# Mutating a minibinder against a small CPxCG-related zinc finger protein

The target was a small CPxCG-related zinc finger protein from Bacillales.

Target sequence: MKWQAPISECPHCHSDKGYFIRSSASGHVNLTMNFDGSEIENDGVYDGLRETPHIYTYCINCEKRLFKAEEIGV

Starting binder sequence: GLEVFYDIRPDPQLRGLVIETPLPPGADEREALRVMREALRFQRYLARRLAREGRPLSGEPVAFWDKKRNMVQIVQLLEPPAN

Here is the predicted structure of the unmutated complex.
Amino acid sequence: MKWQAPISECPHCHSDKGYFIRSSASGHVNLTMNFDGSEIENDGVYDGLRETPHIYTYCINCEKRLFKAEEIGV
Amino acid sequence: GLEVFYDIRPDPQLRGLVIETPLPPGADEREALRVMREALRFQRYLARRLAREGRPLSGEPVAFWDKKRNMVQIVQLLEPPAN
């Protein structure tokens, strides 16, 4: 099932708080502005970022590596 | 340029979108606030992207300057489940 983990607790700390998925994003963002200084909403400014998803998920409680993110369909 | 780490936490008990943006060494309050504004813009973008994927966030994002870790952290909670 999408988002459903293959485990019900962290094998390291035994927490049942769940897991998180981590990504990194880096690069330059070119904001778009009206001449009056108000921001033009433009999600496309983020298209140039390099996003690198982590292969694994992590425990919310202890932050240790758990299982591969592919197991939850992401 | 922009450099962030972000976490997606689908578990409704401890949930949401967390952004962590490192600050340059020795960053002062002015720089931390500037980075915070940039991170909040990115937070809005990620929130809209998550909503399009059926993962809407709710509540207001909360921003912190974590001086110990020399970073800005922004947290926005996942919408509570219907039941």
């Amino acid at each position: 099932m999408k988002w459903q983990a293959p485990i019900s607790e962290c094998p390291h700390c035994h927490s049942d708080k769940g897991y998180f998925i981590r990504s990194s994003a880096s690069g330059h963002v070119n904001l778009t502005m009206n001449f009056d200084g108000s921001e033009i909403e433009n999600d496309g400014v983020y298209d140039g970022l390099r996003e690198t998803p982590h292969i694994y998920t992590y425990c919310i409680n202890c932050e240790k590596r758990l299982f591969k993110a592919e197991e939850i369909g992401v | 340029g922009l450099e962030v780490f972000y976490d997606i936490r689908p578990d409704p008990q401890l949930r949401g979108l967390v952004i962590e943006t490192p600050l340059p060494p020795g960053a002062d309050e002015r720089e931390a606030l500037r980075v915070m504004r940039e991170a909040l813009r990115f937070q809005r973008y990620l929130a809209r992207r998550l909503a399009r994927e059926g993962r809407p966030l709710s509540g207001e994002p909360v921003a912190f300057w974590d001086k110990k870790r020399n970073m800005v952290q922004i947290v926005q909670l996942l919408e509570p489940p219907a039941n």

Every structure and every effect on binding described here was computed, and none was measured.

## Trial 1: Phe5→His

With Phe5→His, predicted binding held steady, and the starting sequence remained the working design. On the binder's first strand, Phe5 had rested against target Ser24. Histidine hydrogen-bonded to that serine instead, and binder Ile8 gained packing against target Ile21. A polar ring apparently served about as well as a nonpolar one beside this small hydroxyl group.

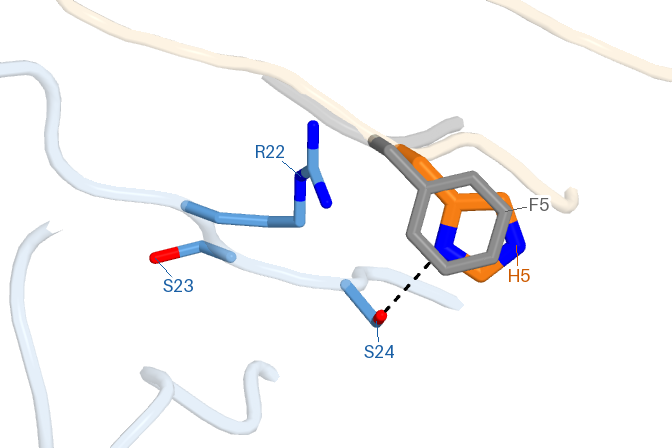
Phe5→His, with the old side chain in gray, the new one in orange and target Arg22, Ser23 and Ser24 in blue. Each close-up shows one of several predicted models, with close polar atoms joined by dashes; the discussion ignores those that don't recur across predictions.

## Trial 2: Asp7→Met

The Asp7→Met variant was predicted to bind more weakly than the working design and was dropped. Asp7, on the same strand, had lain against target Phe20 and Arg22 and formed a salt bridge with the arginine. The variant could not be placed reliably, but neutral methionine cannot supply that charge pairing, a likely reason for the loss.

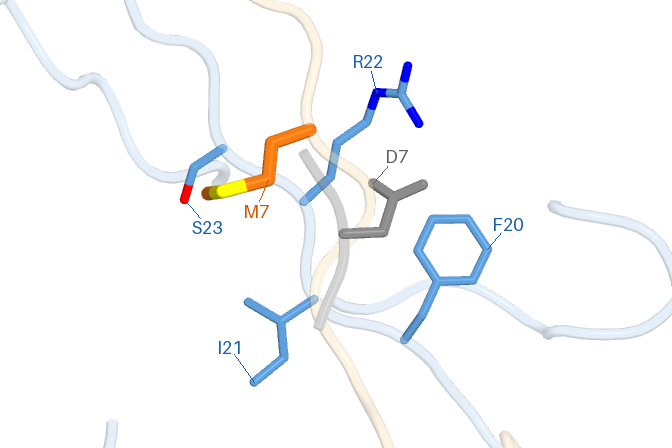
Asp7→Met laid onto the earlier design's pose, with target Phe20, Ile21, Arg22 and Ser23.

## Trial 3: Arg41→Phe

Modelling placed Arg41→Phe level with the working design, so arginine stayed. From the binder's first helix, Arg41 had touched target Leu31 and made a salt bridge with target Glu39. Phenylalanine still touched both and also reached target Met33, while binder Arg48 took up a bridge to Glu39. These gains may have offset the lost charge.

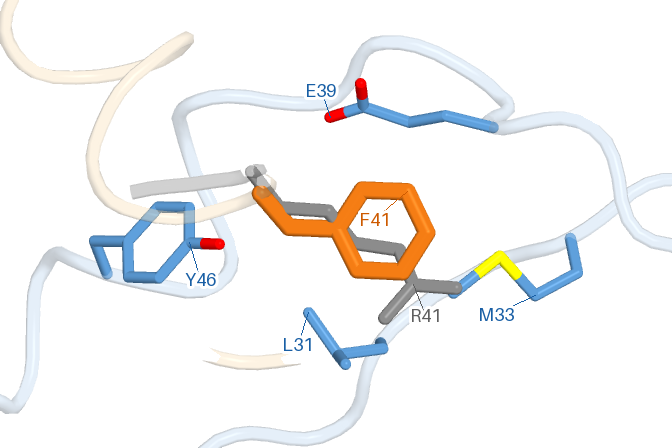
Arg41→Phe with target Leu31, Met33, Glu39 and Tyr46.

## Trial 4: Tyr45→Ser

When Tyr45→Ser was introduced, the modelled complex was weaker, and the mutation was discarded. Tyr45, one helical turn beyond binder Arg41, had packed against target Asp43 and Tyr46. The serine variant's placement was uncertain, but so short a side chain probably could not cover the surface that the ring had.

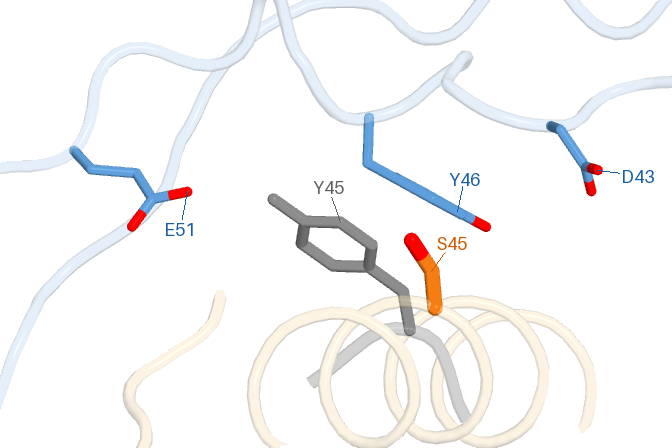
Tyr45→Ser with target Asp43, Tyr46 and Glu51.

## Trial 5: Arg49→Thr

Arg49→Thr seemed to diminish predicted affinity and was not kept. Arg49 had reached from the first helix to form a salt bridge with target Glu51. No dependable arrangement emerged for the variant. Threonine is short, uncharged and less suited to helices, any of which could have contributed.

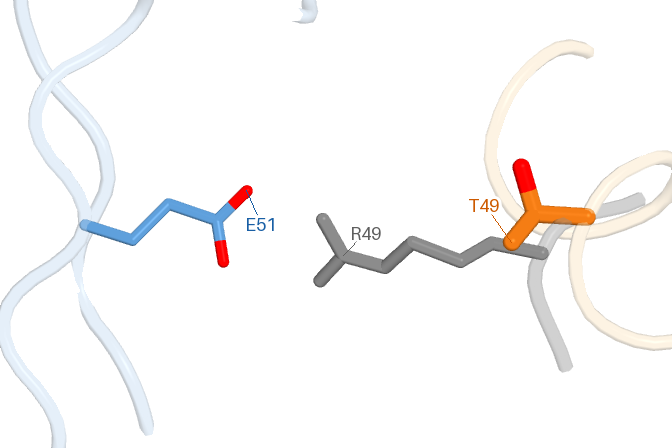
Arg49→Thr with target Glu51.

## Trial 6: Tyr6→Met

Introducing Tyr6→Met gave looser predicted binding, so tyrosine stayed. This strand residue had packed against target Ser23, paired with its backbone and hydrogen-bonded to target Glu51. The variant's contacts could not be established. Methionine lacks both the ring and the hydroxyl, which may have helped position the strand.

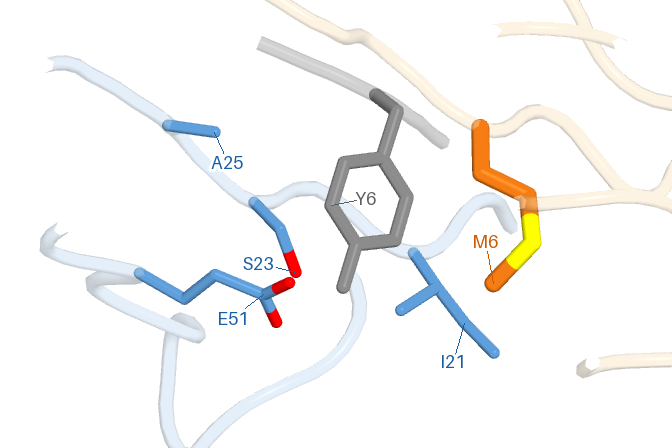
Tyr6→Met with target Ile21, Ser23, Ala25 and Glu51.

## Trial 7: Tyr45→Val

The Tyr45→Val variant showed weaker computed binding than the working design and was set aside. Like the serine variant, it could not be positioned with confidence. Neither a small polar nor a small nonpolar side chain replaced tyrosine, suggesting that the surface formed by target Asp43 and Tyr46 favored a large ring.

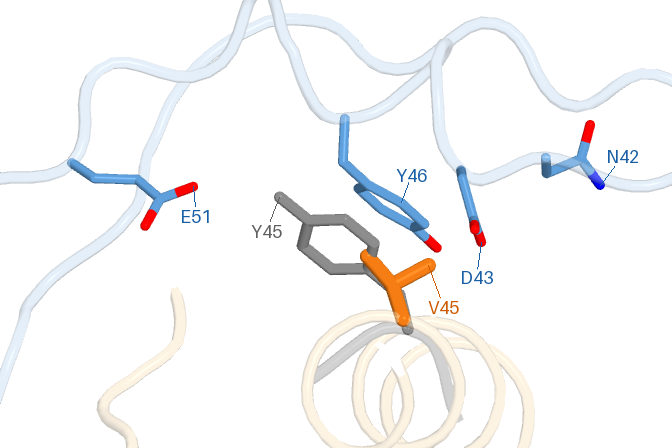
Tyr45→Val with target Asn42, Asp43, Tyr46 and Glu51.

## Trial 8: Pro10→Leu

The calculation ranked Pro10→Leu above the working design, and the mutation was carried forward. Near the end of the first strand, Pro10 had sat against target Trp3 and Tyr19. Leucine packed against target Ile21 and formed a backbone hydrogen bond with it. Proline has no backbone NH to donate, so replacing it plausibly allowed the strand pairing to extend.

The pairing also slid by two residues, with binder Ile8 now bonded to target Ser23 in place of Ile21. Binder Pro12 met target Trp3, and binder Arg9 gained a salt bridge with target Glu63, though it also approached the positive charge of target Arg22. The benefit may therefore have come from the whole rearrangement.

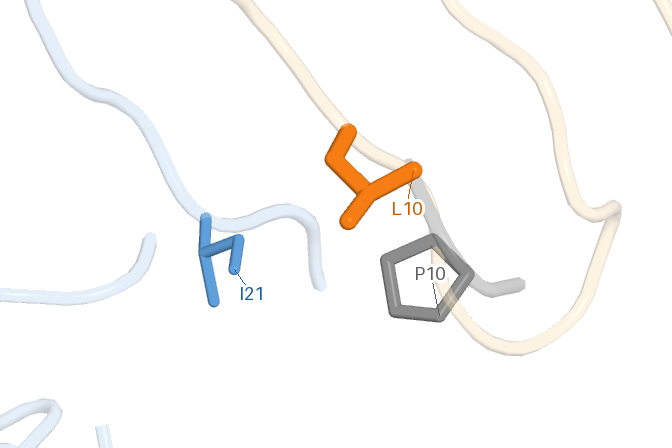
Pro10→Leu with target Ile21, the old binder laid onto the new pose.

## Trial 9: Ile8→Met

With Ile8→Met in place, the predicted complex was weaker, and isoleucine was retained. Methionine preserved the strand's backbone bond to target Ser23 and added packing against target Ser23, Ser24 and Ala25. Binder Arg9, Leu10 and Arg41 gained packing too, so the contacts did not explain the decline.

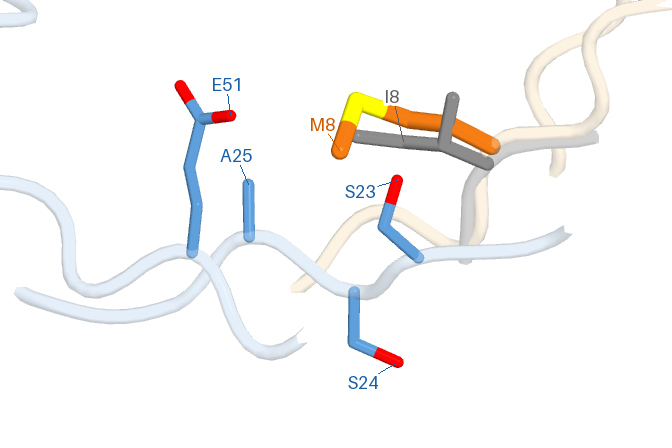
Ile8→Met with target Ser23, Ser24, Ala25 and Glu51.

## Trial 10: Gln13→Trp

Gln13→Trp appeared to lower computed affinity and was rejected. In the loop after the first strand, Gln13 had only grazed target Lys17 and Gly18. Tryptophan found no consistent partner on the target. A large ring left exposed could be a liability, although such sparse contacts offered little explanation.

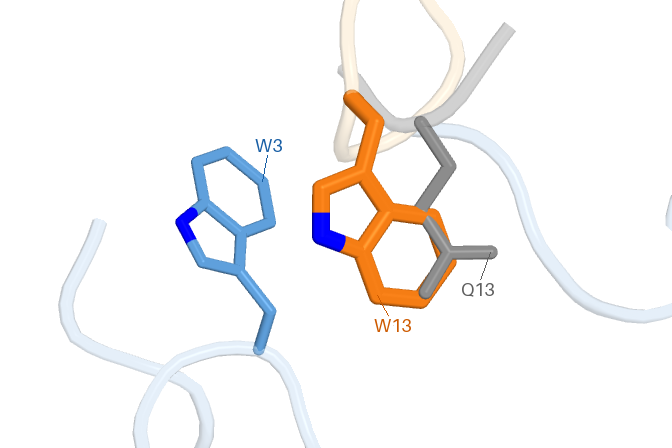
Gln13→Trp with target Trp3, the old binder laid onto the new pose.

## Trial 11: Ile8→Leu

Introducing Ile8→Leu loosened predicted binding, leaving the working design unchanged. Leucine touched target Trp3 but lacked the backbone bond to target Ser23, and binder Val4 lost its contact with target Leu49. Isoleucine branches at its β-carbon, a shape that favors strands. Neither leucine nor methionine does, which might account for both results at this position.

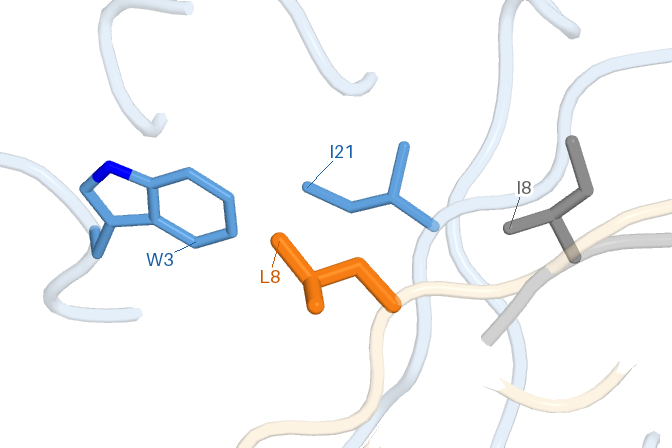
Ile8→Leu with target Trp3 and Ile21, the old binder laid onto the new pose.

## Trial 12: Asp11→Phe

The Asp11→Phe variant was predicted to bind far more strongly and became the working design. At the end of the first strand, Asp11 had made only glancing contact with target Tyr19, Phe20 and Ile60. Phenylalanine settled against Phe20 and Ile60, a nonpolar patch that presumably suited an aromatic ring much better than a carboxylate, which is costly to remove from water.

Nearby, binder Leu10, Gln13 and Leu14 gained contacts with target Trp3, Tyr19 and Ile60, respectively. A hydrogen bond from the backbone of binder Gly1 to target Asn30 was lost.

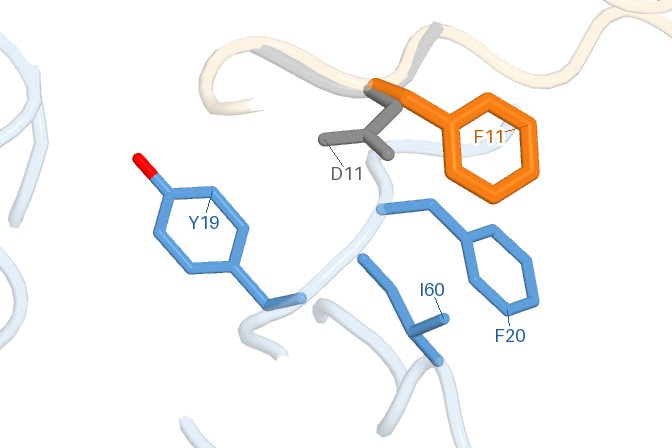
Asp11→Phe with target Tyr19, Phe20 and Ile60.

## Trial 13: Asn83→Ile

Modelling put Asn83→Ile on a par with the working design, and it was not adopted. Neither side chain engaged the target consistently from this position at the binder's C-terminus. Binder Arg41 lost a hydrogen bond to the backbone of target Ile40, at no evident cost.

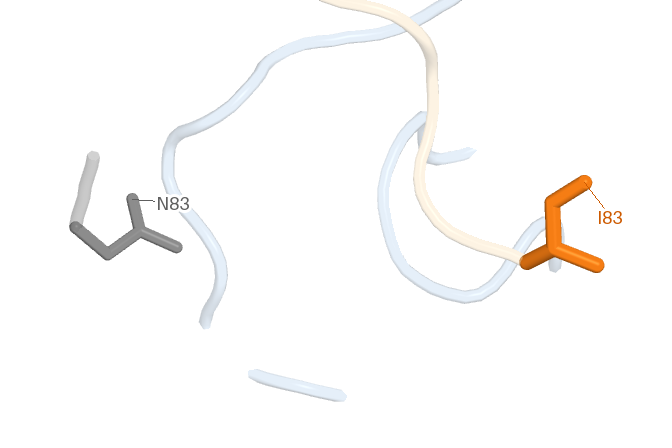
Asn83→Ile, the old binder laid onto the new pose, with no target residue near enough to draw.

## Trial 14: Pro12→Phe

When Pro12→Phe was introduced, the modelled complex was far weaker, so proline stayed. Pro12, at the start of the loop, had rested on target Trp3 and Tyr19. Phenylalanine kept both contacts, reached target Ile21 and added a backbone bond with Tyr19. However, binder Leu10 lost contact with Trp3, as did binder Gln13 with Tyr19. The bulky ring may have displaced its neighbors, or proline's rigidity may have organized the loop, but the contacts alone did not explain so large a drop.

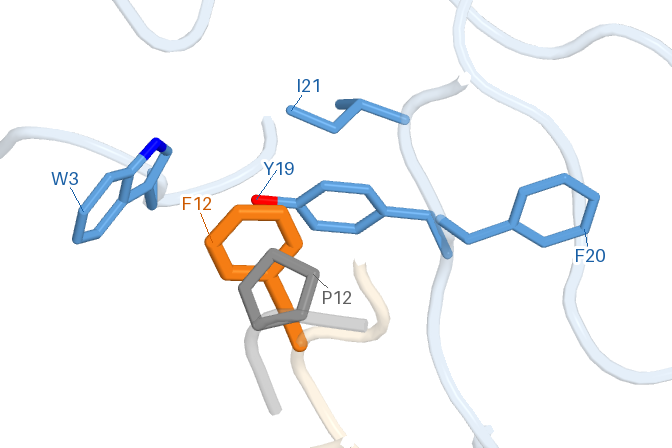
Pro12→Phe with target Trp3, Tyr19, Phe20 and Ile21.

## Trial 15: Leu2→Met

Leu2→Met seemed to leave predicted affinity intact and was not carried forward. At the start of the first strand, methionine kept the backbone bond to target Val29 but gave up leucine's packing against target Leu31. Binder Arg41 gained contact with target Tyr46 while losing its packing against target Glu39 and its hydrogen bond to target Ile40.

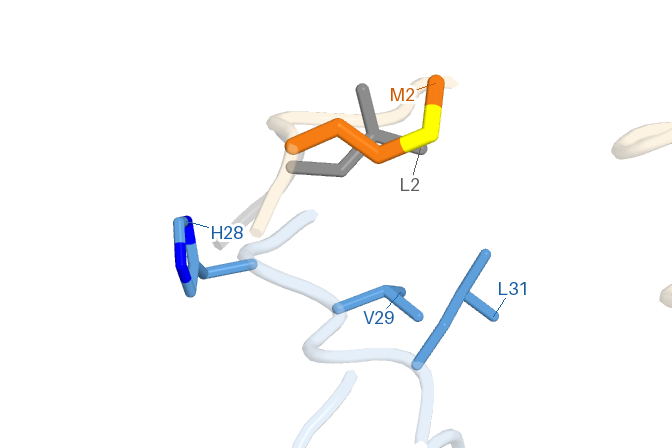
Leu2→Met with target His28, Val29 and Leu31.

## Trial 16: Arg52→Lys

With Arg52→Lys, computed binding was about the same, and arginine was retained. On the first helix, Arg52 had formed a salt bridge with target Asp43, which lysine only brushed. The bridge may have been dispensable because lysine preserved the positive charge and binder Arg48 also paired with Asp43.

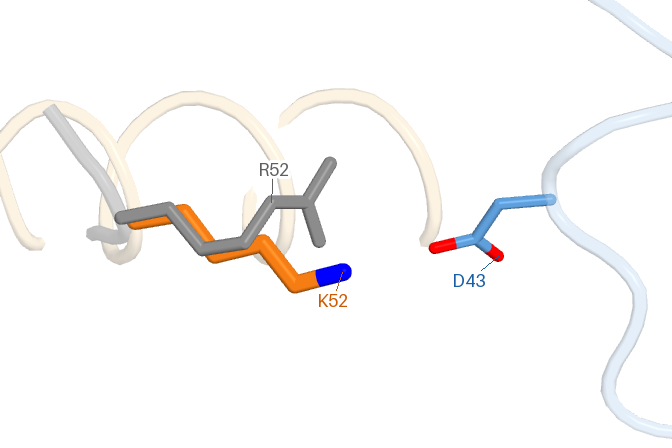
Arg52→Lys with target Asp43.

## Trial 17: Leu2→Ser

The Leu2→Ser variant was predicted to bind about as well as the working design, which stayed as it was. Serine lost the packing against target Leu31 but kept the backbone bond to target Val29, and binder Gly1 regained its bond to target Asn30. Together with the methionine result, this suggested that position 2 contributed mainly through its backbone.

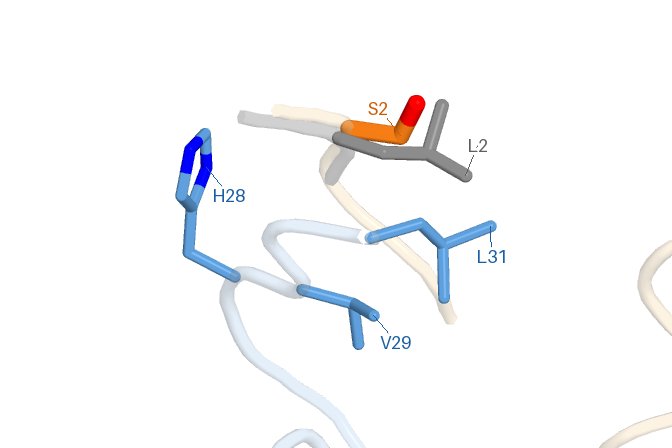
Leu2→Ser with target His28, Val29 and Leu31.

## Final design

The best design carried Pro10→Leu + Asp11→Phe. Its predicted binding was far better than that of the starting design, and its interface was modelled with moderate confidence.

Final binder sequence: GLEVFYDIRLFPQLRGLVIETPLPPGADEREALRVMREALRFQRYLARRLAREGRPLSGEPVAFWDKKRNMVQIVQLLEPPAN

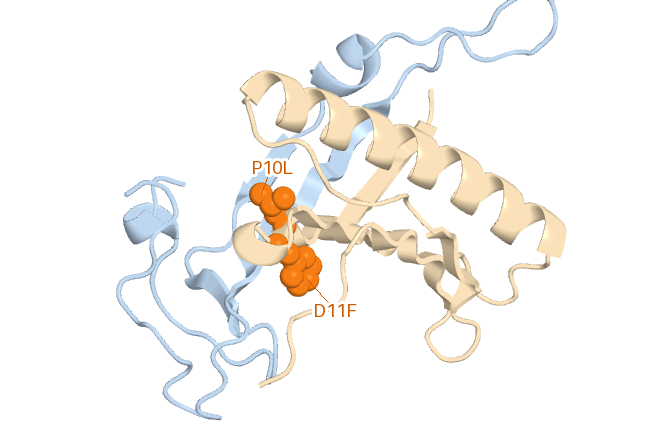
The whole final complex, with the target in pale blue, the binder in pale orange and the side chains from Pro10→Leu + Asp11→Phe as orange spheres.

## What the predictions favored

The predictions favored a binder strand paired backbone to backbone with the target from Ile21 to Val29. On the binder, they preferred β-branched isoleucine at position 8, a nonpolar residue with a free backbone NH at 10, an aromatic ring at 11 against target Phe20 and Ile60, and proline at 12 against target Trp3 and Tyr19. Binder Tyr6 and an acidic residue at 7, facing target Arg22, were also preferred, though both were tested only before the strand shifted.

On the binder's helix, they favored a large ring at 45 against target Asp43 and Tyr46, and a long, positive side chain at 49 for target Glu51. Binder Phe42 and Arg48 also lined the interface but were never varied, while positions 2, 5, 41, 52 and 83 tolerated the substitutions tried.

The predictions argued against proline within the pairing strand, a carboxylate beside the nonpolar patch, small residues at 45, removing the charges at 7 and 49, and bulky aromatics at 12 or 13. Extra contacts alone did not ensure better predicted binding.